Design review of a minibinder against an alphaproteobacterial thioesterase domain-containing protein

The binder covered a surface made of an exposed strand edge, a neighbouring helix with hydrophobic side chains, and a short helix and loop carrying a tryptophan. The target was a thioesterase domain-containing protein from Alphaproteobacteria.

Target sequence: MTEKSAFTLLHPLRVRWAECDAQGIVFNVNYFLYFDVGMTEWLRALGFGGGAMLEFYTVHAEADYKGSARFDEMIHIGMRCARLGRTSMTLEAAIFRGDDVLTQGKLVYVHAEPKTQTKTPLPEDFVARVLEFEKTAPERG

Starting binder, 81 residues: SKMVLNAKQLQQAYDLAKAQQKMMAVLYEVVVENGASPKLQKKLMEYQDEELKKRTGDVSEEELKKFRKELEKMVEEYNAQ

Structure prediction before any mutation:
């Protein structure tokens, strides 16, 4: 169950013309770009944005479409960490219009060394910040 | 409904989304430049949706120019009525 109150990070976004089909409905593939915006803002809120940004690679993504966002509607992108592994993490995403959930997402990220693209453990300071930031403690493992 | 993507499929989804947004940006410019009515605007968007269905990746600059020319042709045909 996805409640808006479960998300510390809620990023507002007004749906733009470029994201919509001829019926004024957001194309389903554009929700993955919304999740990417949410991931970027989530990292920024933790203090790992811009020049301090960690290298994450998405290895799995899911979107469960429950309703449709339309041109010019205000939506909120919720992003929260549901699981912290050794080199990976799982984020849950949700797209809200008001309190209504339009789309739910689940994304698995792997932390990697930028030069070699090899998996590397999540930094201890990053894990500590996530644990401080999230309203519900992520699963470990 | 539900969409589940691996890393390769996610990159393909990003590329298609970028193509859609680039094509829509061009369409919007044509609409604004000509003061297109809501009816013409919808027709142009339907053409854009159909063209997008043919794609599996991003769109080149050359392809965007061809797309723009087709939209402008549709506007000319509409205005000639």
């Amino acid at each position: 169950m996805t409640e808006k109150s479960a998300f510390t990070l809620l990023h507002p976004l007004r749906v733009r013309w470029a994201e919509c089909d001829a019926q004024g409905i957001v194309f389903n593939v554009n929700y993955f770009l919304y999740f990417d915006v949410g991931m970027t803002e989530w990292l920024r809120a933790l203090g790992f944005g811009g020049g301090a940004m960690l290298e994450f690679y998405t290895v799995h993504a899911e979107a469960d479409y429950k309703g449709s966002a339309r041109f010019d509607e205000m939506i909120h992108i919720g992003m929260r960490c549901a699981r912290l592994g050794r080199t990976s993490m799982t984020l849950e995403a949700a797209i809200f219009r008001g309190d209504d959930v339009l789309t739910q997402g689940k994304l698995v990220y792997v932390h990697a060394e930028p030069k070699t693209q090899t998996k590397t453990p999540l930094p201890e300071d990053f894990v500590a910040r996530v644990l401080e930031f999230e309203k519900t403690a992520p699963e470990r493992g | 409904s539900k969409m589940v993507l691996n890393a390769k499929q996610l990159q393909q989804a990003y590329d298609l989304a970028k193509a859609q947004q680039k094509m829509m940006a061009v369409l919007y410019e044509v609409v604004v430049e000509n003061g297109a009515s809501p009816k013409l605007q919808k027709k142009l968007m339907e053409y854009q949706d159909e063209e997008l269905k043919k794609r599996t990746g991003d769109v080149s600059e050359e392809e965007l120019k061809k797309f723009r020319k087709e939209l402008e042709k549709m506007v000319e045909e509409y205005n000639a009525q």

At the start, binder S1, M3 and L5 formed backbone hydrogen bonds with target Y65, A63 and A61. The binder's first helix lay across target V29, F32 and L33 and reached W17, while its second helix met target W17, D21, A22 and F27. All structures and outcomes here came from prediction, and none was measured.

Together, M3I, V4Y and A17Y in the binding region were predicted to strongly disfavor binding. Binder M3 had rested on target F32 and Y65, V4 on target E62, and A17 on target V29 and L33. The variant could not be placed reliably. Tyrosine may have been too large for the alanine's space, but its effect was not isolated.

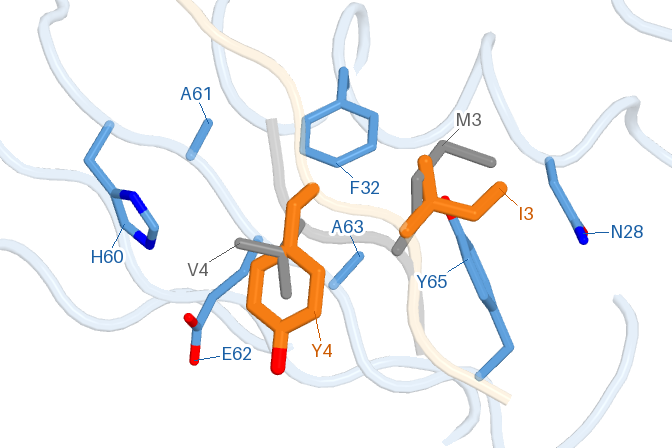
M3I and V4Y near target F32, E62 and Y65, with old side chains gray, new ones orange and target residues blue. These views use one predicted model apiece and draw its polar contacts as dashes; the text follows the consensus of the predictions, so the two can differ.

The predicted grip of the Q21N variant loosened greatly. Binder Q21, in the first helix, had hydrogen bonded to target N30. Asparagine has the same amide on a shorter arm and may have fitted less easily, though no dependable complex emerged to show this.

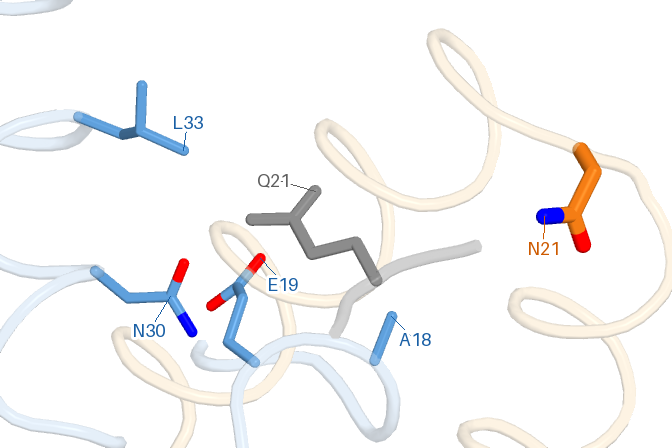
Q21N laid onto the earlier pose, near target A18, E19, N30 and L33.

The K18R mutation greatly boosted predicted affinity and gave the best design so far. Neither side chain at this first-helix position held a steady target contact, and binder M3 lost its packing on target Y65. The contacts did not explain the gain.

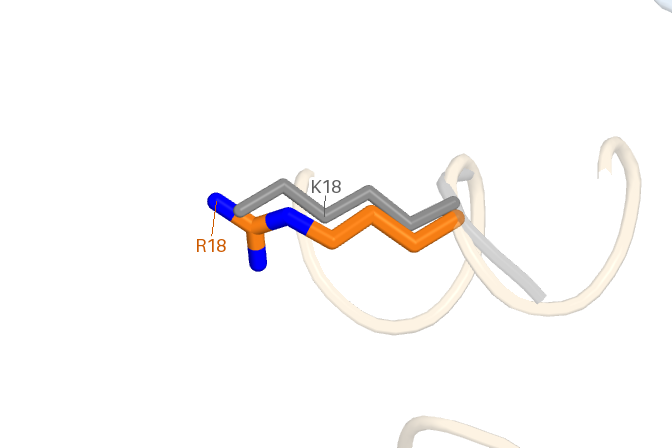
K18R, with no target residue close enough to draw.

Per the model, adding L5M, Q20N and K42I probably impaired recognition severely. Binder M5 kept the leucine's contacts, and I42 gave up only a glancing touch. Binder Q20 had packed on target E19 and F27 and bonded to N30 and the C20 backbone, whereas N20 bonded only to the target A18 backbone. Shorter reach there was a plausible cause.

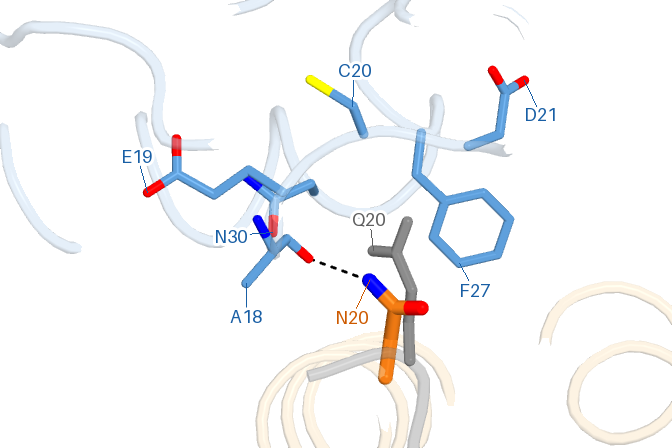
Q20N near target A18, E19, C20, F27 and N30.

The binder bearing Q21N, now alongside R18, underperformed the best design so far in the prediction. Binder N21 bonded to target N30, which Q21 only grazed in this background, but binder Q20 lost its own bond to N30. The neighbouring amides may have competed for that partner.

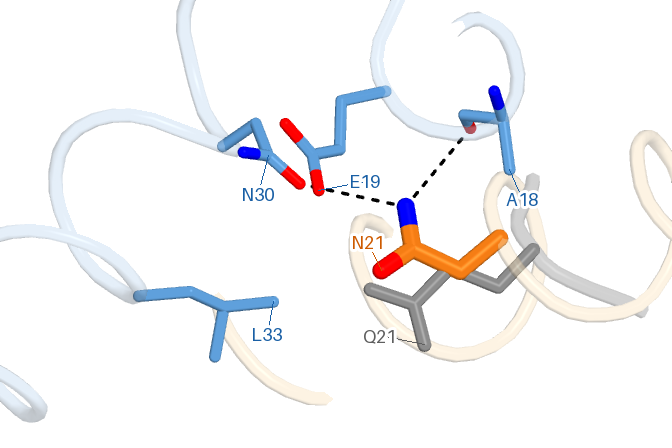
Q21N near target A18, E19, N30 and L33.

M3V, Q20W and E46L were together computed to disfavor binding. Binder V3 kept the strand pairing but packed on target Y65 instead of F32. Binder W20 lay against the target loop without the bond to N30, and L46 settled on target A22. The added packing apparently did not repay the losses.

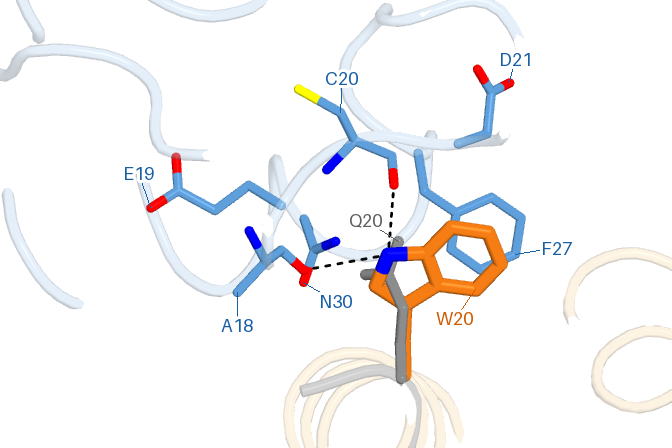
Q20W near target A18, C20, D21, F27 and N30.

The modelled grip of the K2R, Y14K and Q20H variant tightened, and all three mutations were carried forward. Binder R2 kept the salt bridge to target E62. Binder Y14 had packed on target F32 and L33, while K14 retained L33 and formed a salt bridge with target D36. Binder H20 bonded to the backbone of target A18 and C20 and still packed on F27. The new charge pair was an attractive explanation, though it was not tested alone.

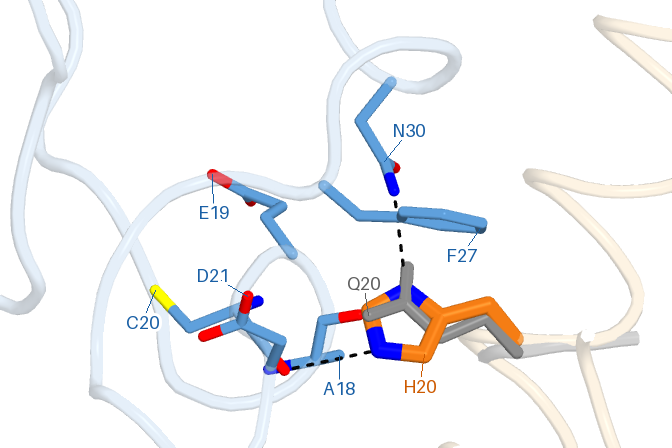
Q20H near target A18, E19, C20 and F27.

The A7H, L10V and K14Y mutations badly compromised predicted affinity. Binder H7 added a bond to the target T58 backbone, but the shorter V10 kept only target T58, losing F32 and A61. Restoring binder Y14 removed the salt bridge to target D36. Either loss could have outweighed the new bond.

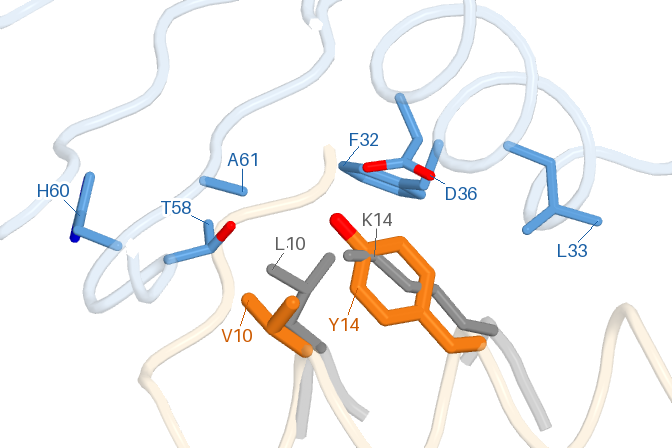
K14Y and L10V near target F32, L33, D36, T58 and A61.

Per the model, Q21N, Y28K and D49Q probably enhanced recognition, and this variant became the best design so far. Binder N21 kept the bond to target N30 and packed on E19 instead of A18. Binder K28 reached target W17, where the tyrosine had made no steady contact. Binder Q49 gave up the aspartate's packing and its bond to the target A22 backbone, but removed a negative charge beside target D21. Since Q21N alone had twice done worse, the gain may have come from relieved repulsion or the W17 contact, or N21 may have suited its new neighbour, H20.

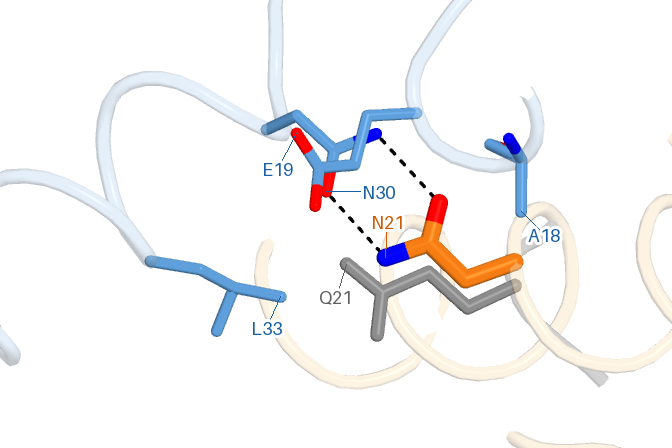
Q21N beside target A18, E19, N30 and L33.

The binder bearing A25L, K42L and M45K was predicted to fall far below the best design so far. Binder L25 packed on target A18, and position 42 stayed out of steady contact. Binder M45 had nestled against target W17 and A22, and lysine held neither, suggesting that this second-helix site needed a nonpolar side chain.

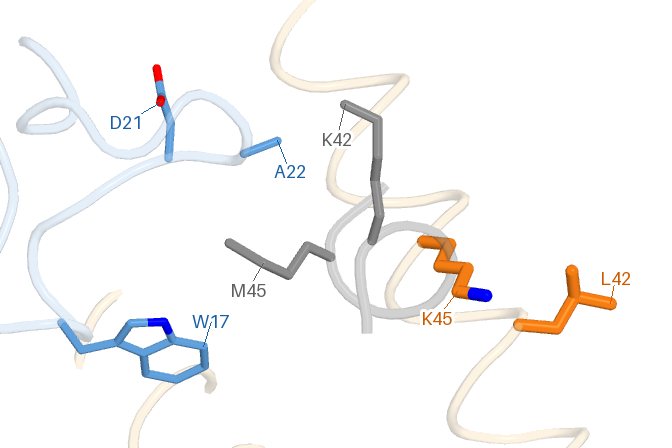
M45K and K42L with target W17, D21 and A22.

S37P, in the loop between the binder's first two helices, was predicted to strongly disfavor binding. Neither residue steadily touched the target. However, binder M45 left target W17 and A22, and binder L52 left target F27. Proline may have redirected the second helix, at a cost that a new salt bridge from binder R55 to target D21 could not offset.

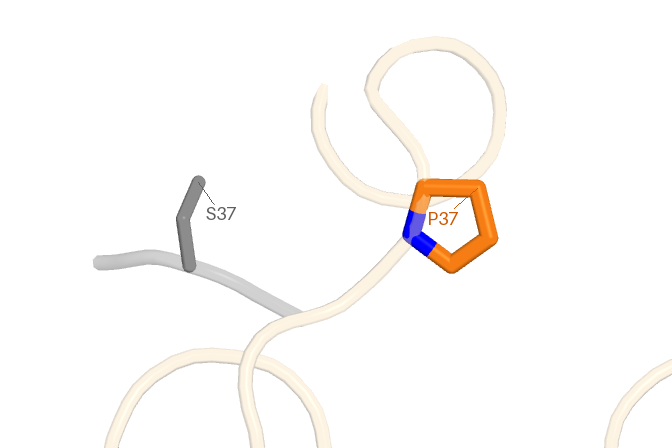
S37P with the old binder laid onto the new pose and no target residue close enough to draw.

The computed grip of the A25D, Q49E and K65E variant neither tightened nor loosened appreciably, and the mutations were not kept. Binder positions 25 and 49 only brushed the target before and after, and position 65 had no steady contact. That tolerance cautioned against crediting the earlier gain solely to removing charge at position 49.

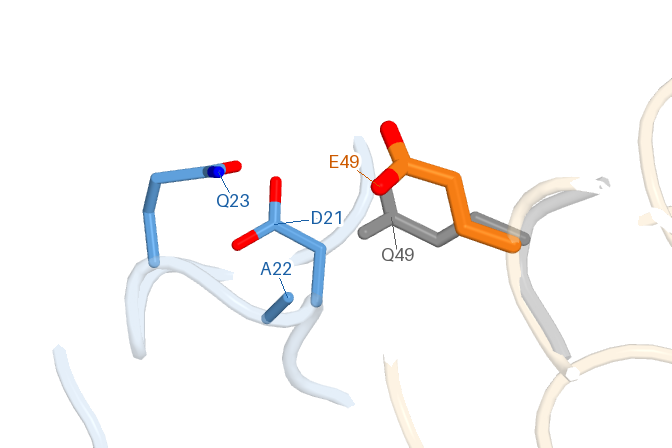
Q49E near target D21, A22 and Q23.

The K14I, L16V and A25L mutations sharply compromised expected affinity. Binder V16 still packed on target F27, and L25 on target A18. Binder I14 merely skimmed target F32 and L33 and could not pair with D36, which again pointed to a role for the lysine's charge and reach.

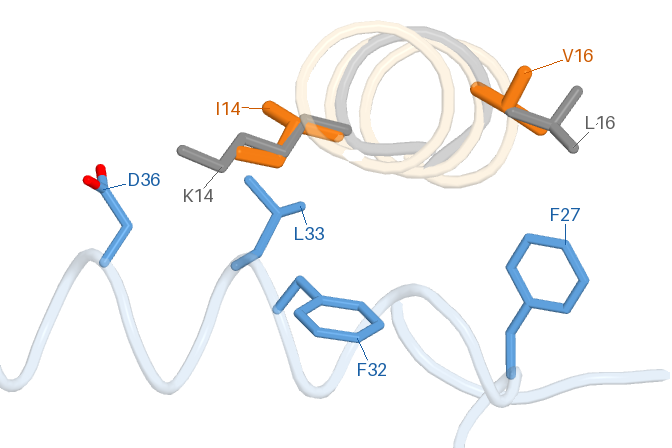
K14I and L16V near target F27, F32, L33 and D36.

Per the model, A7P, L10I and A13G probably impaired recognition greatly. Binder P7 packed on target V59, but I10 traded target F32 for H60, and G13 lost most of the alanine's contact with target V29. Thinner hydrophobic packing may have been responsible, and glycine also tends to destabilize helices.

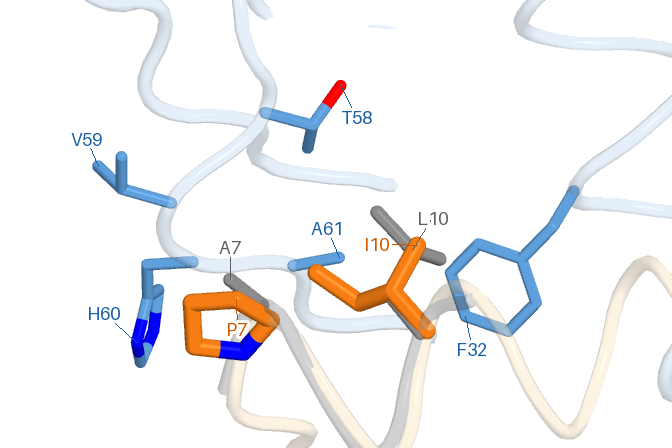
L10I and A7P near target F32, T58, V59, H60 and A61.

The binder bearing L10Q, L16G and M24Y greatly underperformed the best design so far in the prediction. Binder L10 had covered target F32, T58 and A61, L16 had met target F27, and M24 had met target W17 and A18. Added polarity, a missing side chain or extra bulk could each have disturbed this packing, but the variant's placement was too uncertain to tell.

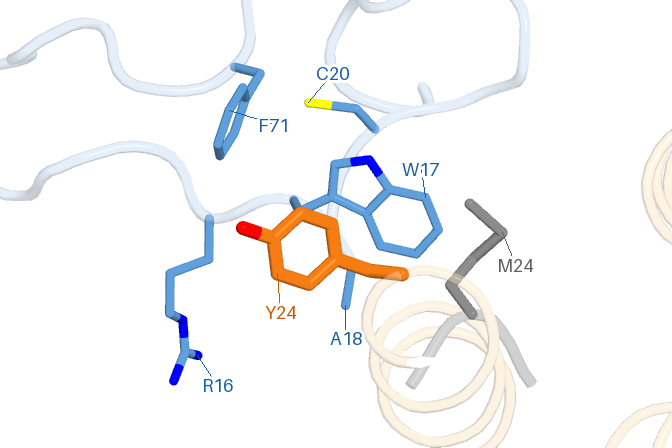
M24Y laid onto the earlier pose, near target R16, W17, A18, C20 and F71.

L5Y, L10R and A13L in the binding region were computed to strongly disfavor binding. Binder L5 and L10 had shared target F32, while A13 sat against target V29. No reliable complex was found. Larger side chains, one of them charged, probably crowded this hydrophobic patch.

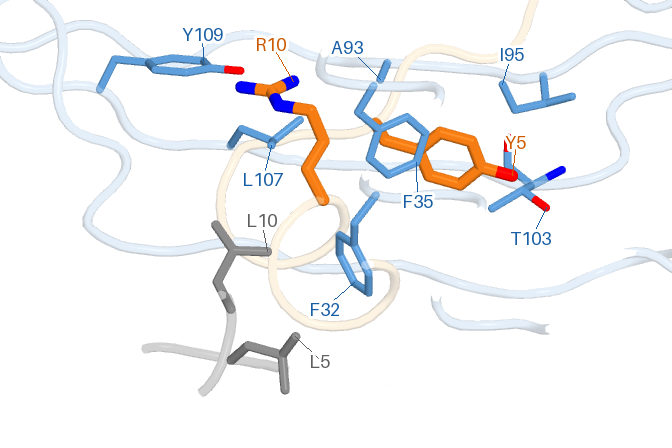
L5Y and L10R laid onto the earlier pose, near target F32, F35, I95, L107 and Y109.

The best design overall carried K2R, Y14K, K18R, Q20H, Q21N, Y28K and D49Q. It was predicted to bind far better than the start, with a confidently modelled interface.

Final sequence: SRMVLNAKQLQQAKDLARAHNKMMAVLKEVVVENGASPKLQKKLMEYQQEELKKRTGDVSEEELKKFRKELEKMVEEYNAQ

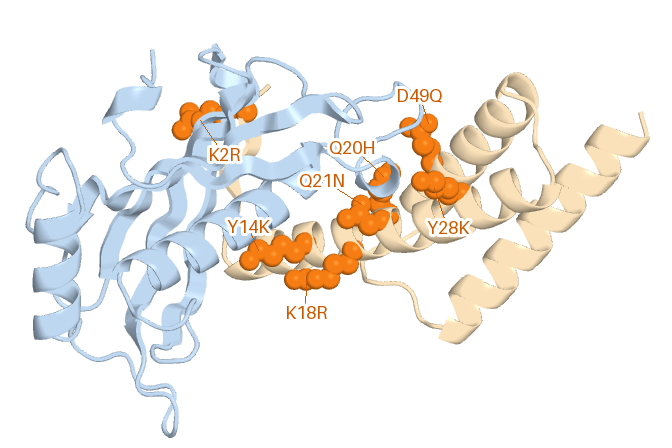
The final complex, with the target pale blue, the binder pale orange and side chains that differ from the start as orange spheres.

The predictions favored a binder strand paired with target A61, A63 and Y65, with binder M3, L5 and L10 gathered around target F32 and small residues at binder 13 and 17 against target V29. They also favored nonpolar M24 and M45 on target W17, and leucines at binder 16 and 52 on target F27. The preferred polar contacts were positive side chains at binder 2 and 14, facing target E62 and D36, histidine at binder 20 for the target A18 and C20 backbone, and an amide at binder 21 for target N30. Arginine at binder 18 was the only gain isolated by a single mutation, and it packed on target L33 in the final complex, although its original benefit remained unexplained.

Most other preferences rested on grouped mutations and were therefore less certain. Within that limit, the predictions argued against replacing binder L10, removing the charge at 14, resizing the alanines at 13 and 17, putting lysine at 45, or placing proline in the loop at 37.